# Fitting a nanobody to a HigA antidote protein

The surface our nanobody covered was a patch of helices and adjoining loops, mixing hydrophobic side chains with polar and acidic ones. It belonged to a HigA family addiction module antidote protein from Alphaproteobacteria.

The target sequence: MINTARKPVNVGEMLVTELMEPMALTQTALAEAMGVKRNHLNGLCNNRLRITADTVLTLAHVFGNSTEFWINLQARNDIGTSQFS

The starting nanobody: EVQLVESGGGLVQPGGSLRLSCAASDYTFGIGLMGWYRQAPGKGREFVAAISWAGTAIYADSVKGRFTISRDNSKNTVYLQMNSLRAEDTAVYYCAARRRDSPRFSYWGQGTQVTVSS

The two are predicted to dock like this:
């Protein structure tokens, strides 16, 4: 899929569409696995909150990603957002 | 490429137990998450459980408390212990694996049939 163009995936979209929906995870179930409050997870899913260092580590452990996966994803989203700020 | 080989399916009575196994043939490609999906006749594929290399397990609500996912790093194998089986657990169970930095499960086993019937 190297030549397939698409918009940058943001943190909320990655969480909801690419990770939670394929696994049919509720926000309650994921928040429990992450050890965070459900409202905090809701904020991440809706792009109202940024991922912090603690959250990056937790996400990496739950989904088996590298921490760089989440750090780079947020960094790309920050660049895209700055085009309109 | 990673190949996933499933085993352990079969026919059991309601309330019975089965243990499914999924061996990964090539663990050097950075598998980050392994788990199980199931598909009953006439229904879509349903997530069951997954476990990361950090040992963190995730369960679908429908199986929580009855199923336990575990891993044996020495054998590159993931197990699904299914207890208190019910008729609605009848399905083809697929092992699935996701690379560490991929967004979706991209490796799938052939499926193993689990049938819960009196």

Every structure and effect described here came from a computer prediction, and none from a measurement. A script chose the mutations, applying each set to the parent sequence, the best design up to that point. Mutated residues always belong to the nanobody, and numbering runs sequentially along each chain, without an antibody scheme.

## 1. Leu33→Ile/Arg98→Glu/Asp101→Glu

Leu33 in CDR1 and Arg98 in CDR3 both rested on target Phe63, and Arg98 also hydrogen-bonded to its backbone. Asp101 bonded to target Ser66. This design was expected to be a much weaker binder. No reliable pose emerged, though glutamate at 98 could not have replaced arginine as a hydrogen-bond donor.

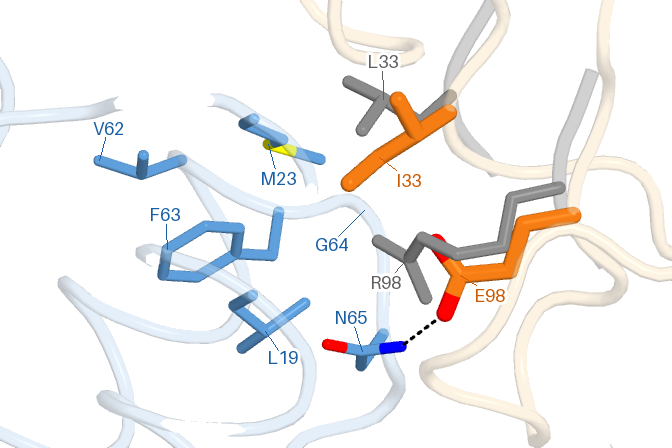
Leu33→Ile/Arg98→Glu near target Met23, Phe63 and Asn65, with old side chains gray, new ones orange and target residues blue. Dashes in these pictures mark polar contacts in a single prediction; the text counts only contacts that most of the models share.

## 2. Ala54→Val/Arg98→Val/Arg104→Gly

Ala54 in CDR2 touched target His61, Arg98 held target Phe63, and Arg104 in CDR3 formed a salt bridge with target Glu18. The modelled interaction got far weaker. The nanobody could not be placed with confidence, plausibly because the polar contacts of both arginines were gone.

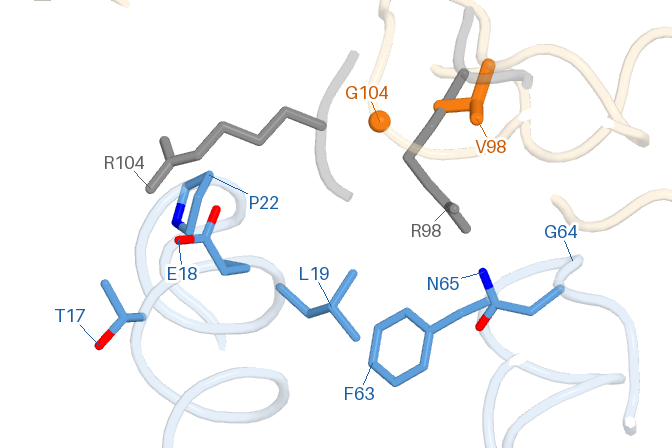
Arg98→Val/Arg104→Gly laid onto the earlier pose, near target Glu18 and Phe63.

## 3. Arg98→Lys/Arg100→Glu/Asp101→Thr

These CDR3 residues lined target Phe63, Asn65 and Ser66, respectively. With the mutations, the modelled interaction got stronger, and this became the parent sequence.

Lys98 kept the bond to the Phe63 backbone and added one to Asn65. Glu100 still held Asn65 and gained a backbone-to-backbone bond with Ser66, while Thr101 made little contact. Nearby, the nanobody's Ser102 backbone bonded to Asn65, and its Pro103 reached target Phe69. The whole loop probably fitted better, though no single mutation could take the credit.

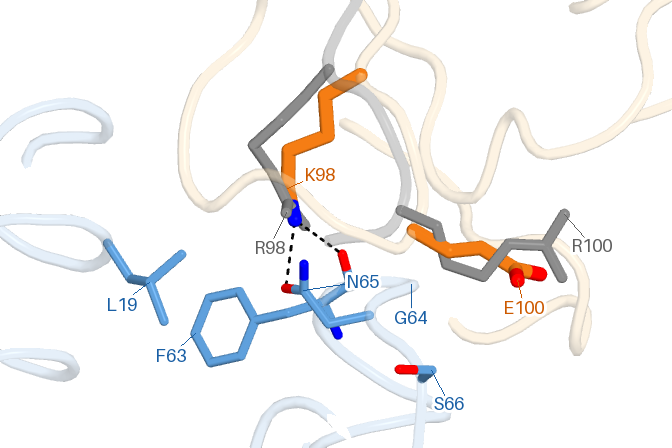
Arg98→Lys/Arg100→Glu beside target Phe63, Asn65 and Ser66.

## 4. Leu33→Gln/Thr56→Gly/Ala57→Thr

Leu33 lay against target Phe63, while in CDR2 Thr56 leaned on target Val62 and Ala57 grazed target Ala33. The result was expected to be a stronger binder, and all three mutations were carried forward. Gln33 stayed on Phe63 and added a hydrogen bond to the Val62 backbone, whereas Gly56 and Thr57 only brushed the target. The new bond was a plausible cause, but was not isolated here.

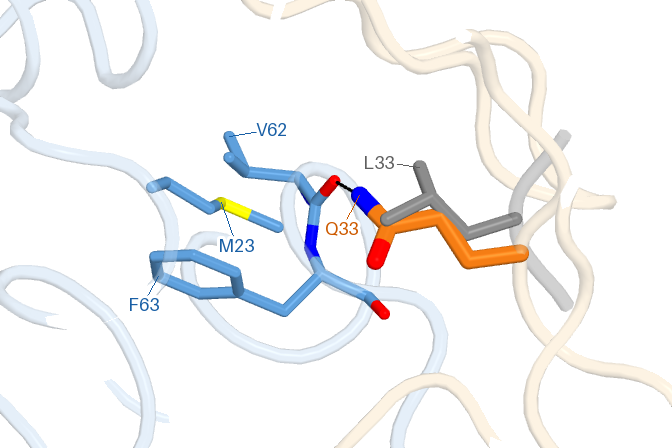
Leu33→Gln beside target Met23, Val62 and Phe63.

## 5. Ala54→Thr/Ile58→Leu/Lys98→Ala

Ala54 touched target His61, Ile58 in CDR2 sat among target Leu25, Val62 and Phe63, and Lys98 bonded to Phe63 and Asn65. The modelled interaction got weaker, so the parent sequence stayed.

Thr54 gained hydrogen bonds to His61, and Leu58 reached target Met23. But Ala98 made no lasting contact, and the nanobody backbone at 100 and 102 let go of Asn65. Losing that network may have outweighed the gains.

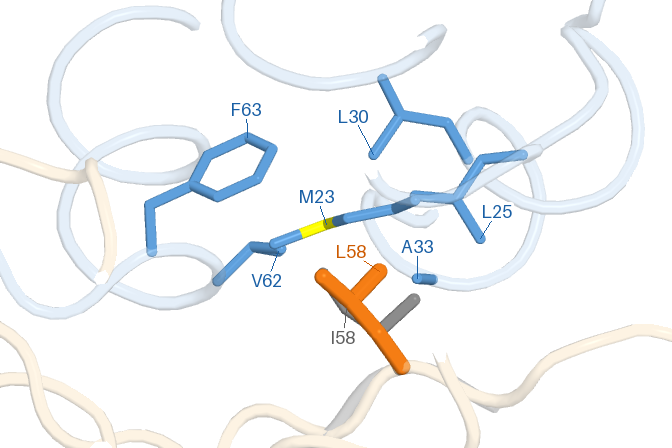
Ile58→Leu among target Met23, Leu25, Val62 and Phe63.

## 6. Ile58→Met/Ser102→Tyr/Pro103→Val

Ile58 occupied that same hydrophobic patch, the Ser102 backbone bonded to target Asn65, and Pro103 nestled against target Met14, Glu18 and Phe69. A weaker binder was expected from this combination.

Met58 gained target Met23 but lost Leu25. Tyr102 and Val103 preserved the old contacts, yet the nanobody's Lys98 lost its hydrogen bonds and its Glu100 released Ser66, suggesting that CDR3 had shifted.

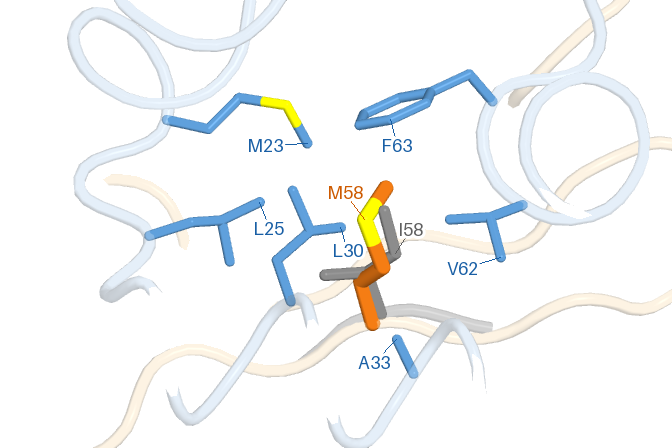
Ile58→Met among target Met23, Leu25, Val62 and Phe63.

## 7. Gly32→Leu/Ser52→Asn/Ile58→Glu

Gly32 in CDR1 skimmed target Phe63 and Gly64, Ser52 in CDR2 bonded to the target's His61 backbone, and Ile58 covered the hydrophobic patch. Here the modelled interaction got much weaker, with no dependable pose. Burying a charge at 58 would likely have been costly, and the larger residues at 32 and 52 may have added crowding.

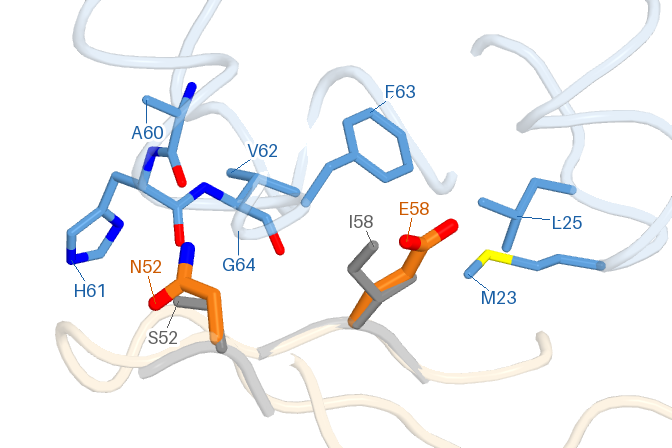
Ser52→Asn/Ile58→Glu laid onto the earlier pose, near target Leu25, His61, Val62 and Phe63.

## 8. Ser52→His/Gly56→Tyr/Thr101→Tyr

Ser52 held the target's His61 backbone. Gly56 lightly touched target His61 and Val62, as Thr101 did Asn65 and Phe69. This design was expected to be a far weaker binder. Without a trustworthy pose the cause remained uncertain, but rings may not have fitted where small residues had been.

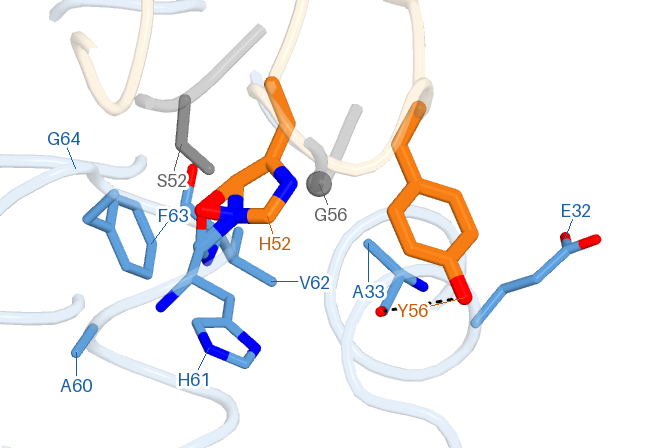
Ser52→His/Gly56→Tyr near target His61 and Val62.

## 9. Ser102→Asp/Pro103→Gly/Arg104→Glu

Ser102 bonded to target Asn65, Pro103 covered target Met14, Glu18 and Phe69, and Arg104 paired with Glu18 while bonding to the target's Thr17 backbone. The modelled interaction became much weaker.

Asp102 kept the backbone bond, but Gly103 hardly reached the surface, and Glu104 put a negative charge beside Glu18. Lost packing and charge repulsion probably both contributed.

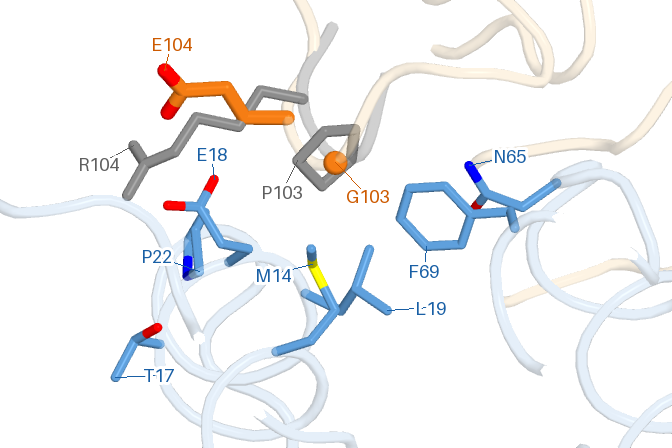
Pro103→Gly/Arg104→Glu near target Met14, Thr17, Glu18 and Phe69.

## 10. Gln33→Phe

Gln33 rested on target Phe63 and bonded to the Val62 backbone. With this mutation alone, the nanobody was expected to be a weaker binder. Phe33 contacted target Met23 and Phe63 but could not make the hydrogen bond, and the nanobody's Arg104 lost its bond to Thr17. Hydrophobic contact apparently did not make up for glutamine's amide.

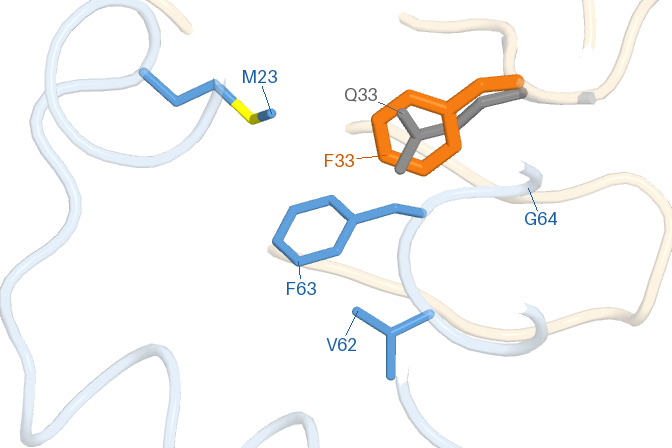
Gln33→Phe beside target Met23, Val62 and Phe63.

## 11. Ser102→Pro/Pro103→Glu/Arg104→Ile

In the parent sequence, this stretch ran from target Asn65, across Met14 and Phe69, to Thr17 and Glu18. Mutating it made the modelled interaction far weaker.

Pro102 met Met14 and Ile104 met target Pro22, but Glu103 found no stable partner. The salt bridge disappeared, as did the bonds from nanobody positions 98, 100 and 102 to Asn65. New CDR2 contacts apparently could not compensate for a displaced CDR3.

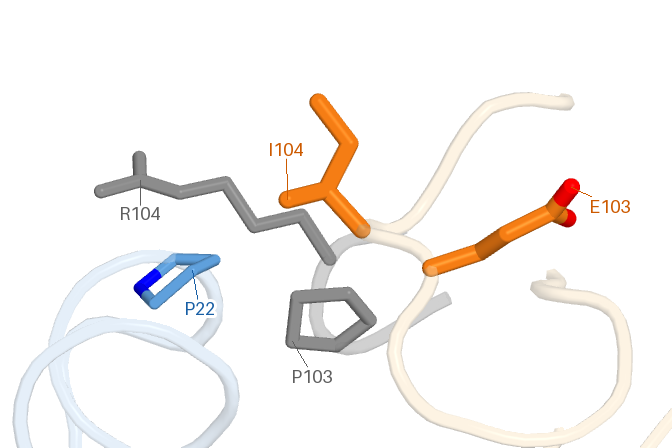
Pro103→Glu/Arg104→Ile near target Pro22, with the old binder laid onto the new pose.

## 12. Lys98→Asn

Lys98 reached the target's Phe63 backbone and Asn65. This single mutation was expected to give a much weaker binder. Asn98 had no consistent contact, and the nanobody backbone at 100 and 102 lost its bonds to the target loop, despite new contacts elsewhere. Asparagine was probably too short to reach, suggesting that lysine also helped hold its neighbours in place.

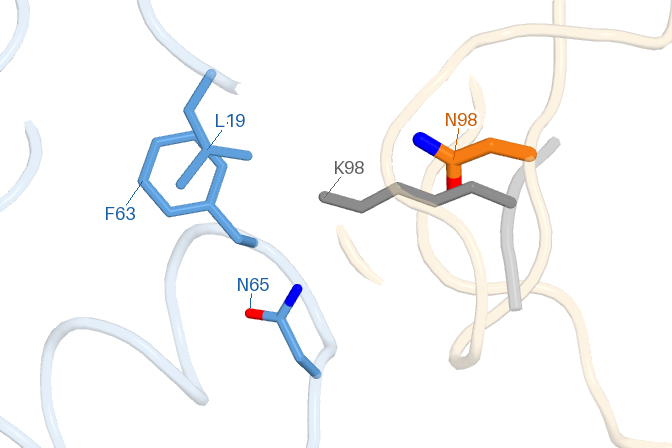
Lys98→Asn near target Leu19, Phe63 and Asn65.

## 13. Ala54→Val/Gly55→Lys/Arg99→Leu

Ala54 sat against target His61, Gly55 grazed it, and Arg99 in CDR3 just reached target Asn65. The modelled interaction got weaker. The contacts were essentially unchanged and did not explain why.

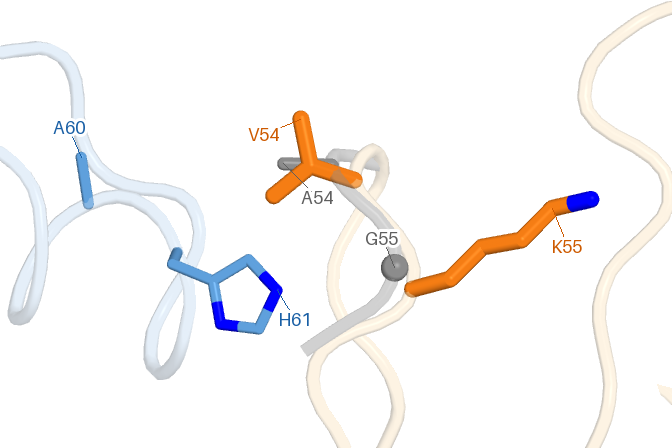
Ala54→Val/Gly55→Lys beside target Ala60 and His61.

## 14. Gly32→Asn/Glu100→Thr/Pro103→Arg

Gly32 skimmed target Phe63 and Gly64, Glu100 held target Asn65 and Ser66, and Pro103 lay on target Met14, Glu18 and Phe69. The expectation was a far weaker binder, and no convincing pose was found. A long, charged arginine may have suited proline's largely hydrophobic seat poorly, though either other mutation could have contributed.

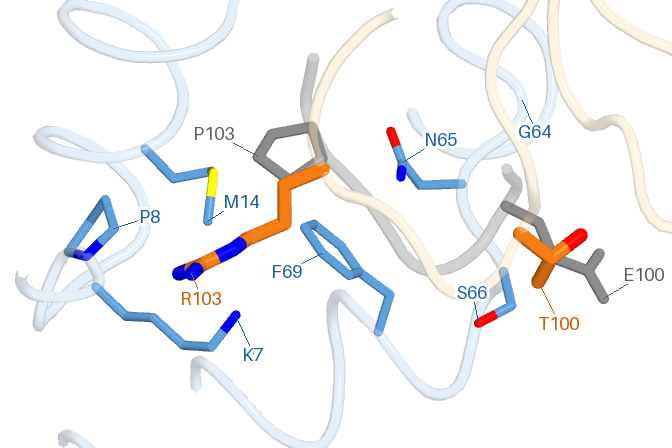
Glu100→Thr/Pro103→Arg laid onto the earlier pose, near target Met14, Asn65, Ser66 and Phe69.

## 15. Ser102→Phe

Ser102 used its backbone to bond to target Asn65. The modelled interaction stayed about the same, and the parent sequence was kept. Phe102 made the same bond, which probably explained why so different a side chain was tolerated.

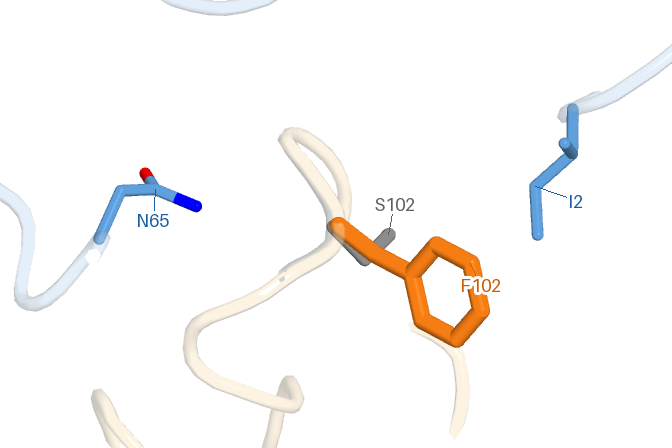
Ser102→Phe near target Ile2 and Asn65.

## 16. Ile58→Leu

In the parent sequence, Ile58 touched target Leu25, Val62 and Phe63. The modelled interaction got stronger, and the mutation was kept. Leu58 retained those partners and added target Met23, so branching farther from the backbone seemed to fit the patch better. In design 5, the accompanying mutations had presumably masked this benefit.

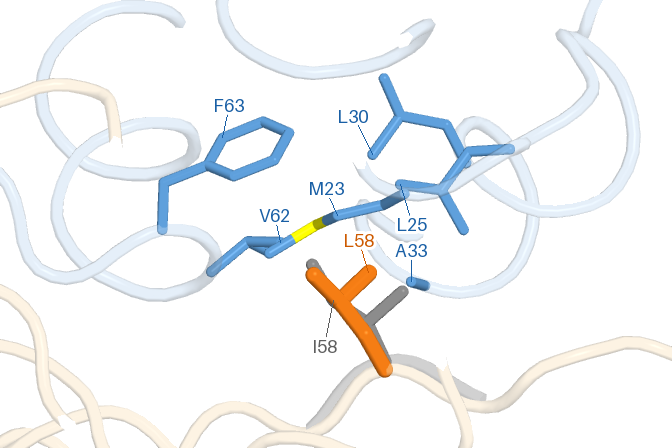
Ile58→Leu among target Met23, Leu25, Val62 and Phe63.

## What the target wanted

Design 16 was the best overall: EVQLVESGGGLVQPGGSLRLSCAASDYTFGIGQMGWYRQAPGKGREFVAAISWAGGTLYADSVKGRFTISRDNSKNTVYLQMNSLRAEDTAVYYCAAKRETSPRFSYWGQGTQVTVSS

It carried Leu33→Gln/Thr56→Gly/Ala57→Thr/Ile58→Leu/Arg98→Lys/Arg100→Glu/Asp101→Thr. It was expected to be a much stronger binder than the starting nanobody, although confidence in its predicted interface was only moderate.

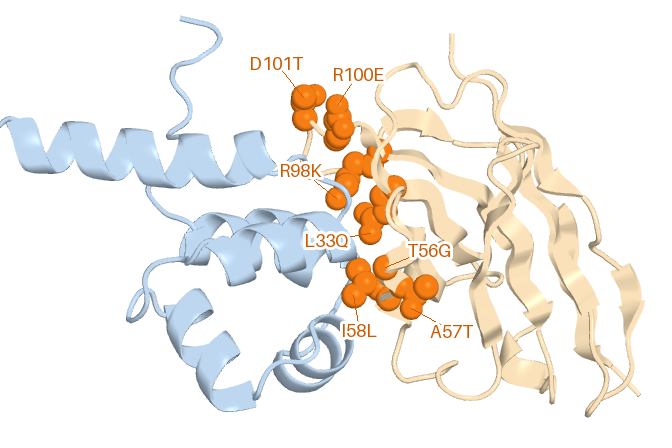
The final complex, with the target pale blue, the nanobody pale orange and side chains that differ from the start as orange spheres.

The predictions favored a hydrophobic centre surrounded by hydrogen bonds. On the patch formed by target Met23, Leu25, Val62 and Phe63, they preferred leucine at nanobody position 58, with the nanobody's Phe47 and Phe105 also covering Met23. At 33 they favored glutamine, which could both pack and bond to the target backbone. Small residues, Ser52 and Ala54, served the nanobody against target His61.

In CDR3, they favored a long hydrogen-bond donor at 98, lysine in the best design, and a backbone at 100 and 102 positioned to meet the target's Asn65–Ser66 loop. Compact Pro103 suited target Met14 and Phe69. Positive residues faced the target's acids, with Arg104 on Glu18 and the never-mutated framework Lys64 on Glu32.

The clearest things to avoid were a short side chain at 98 and phenylalanine at 33. Less certainly, because those mutations came in groups, the predictions also disfavored charge at 58 or 103, extra bulk at 32 or 52, and loss of the positive charge at 104.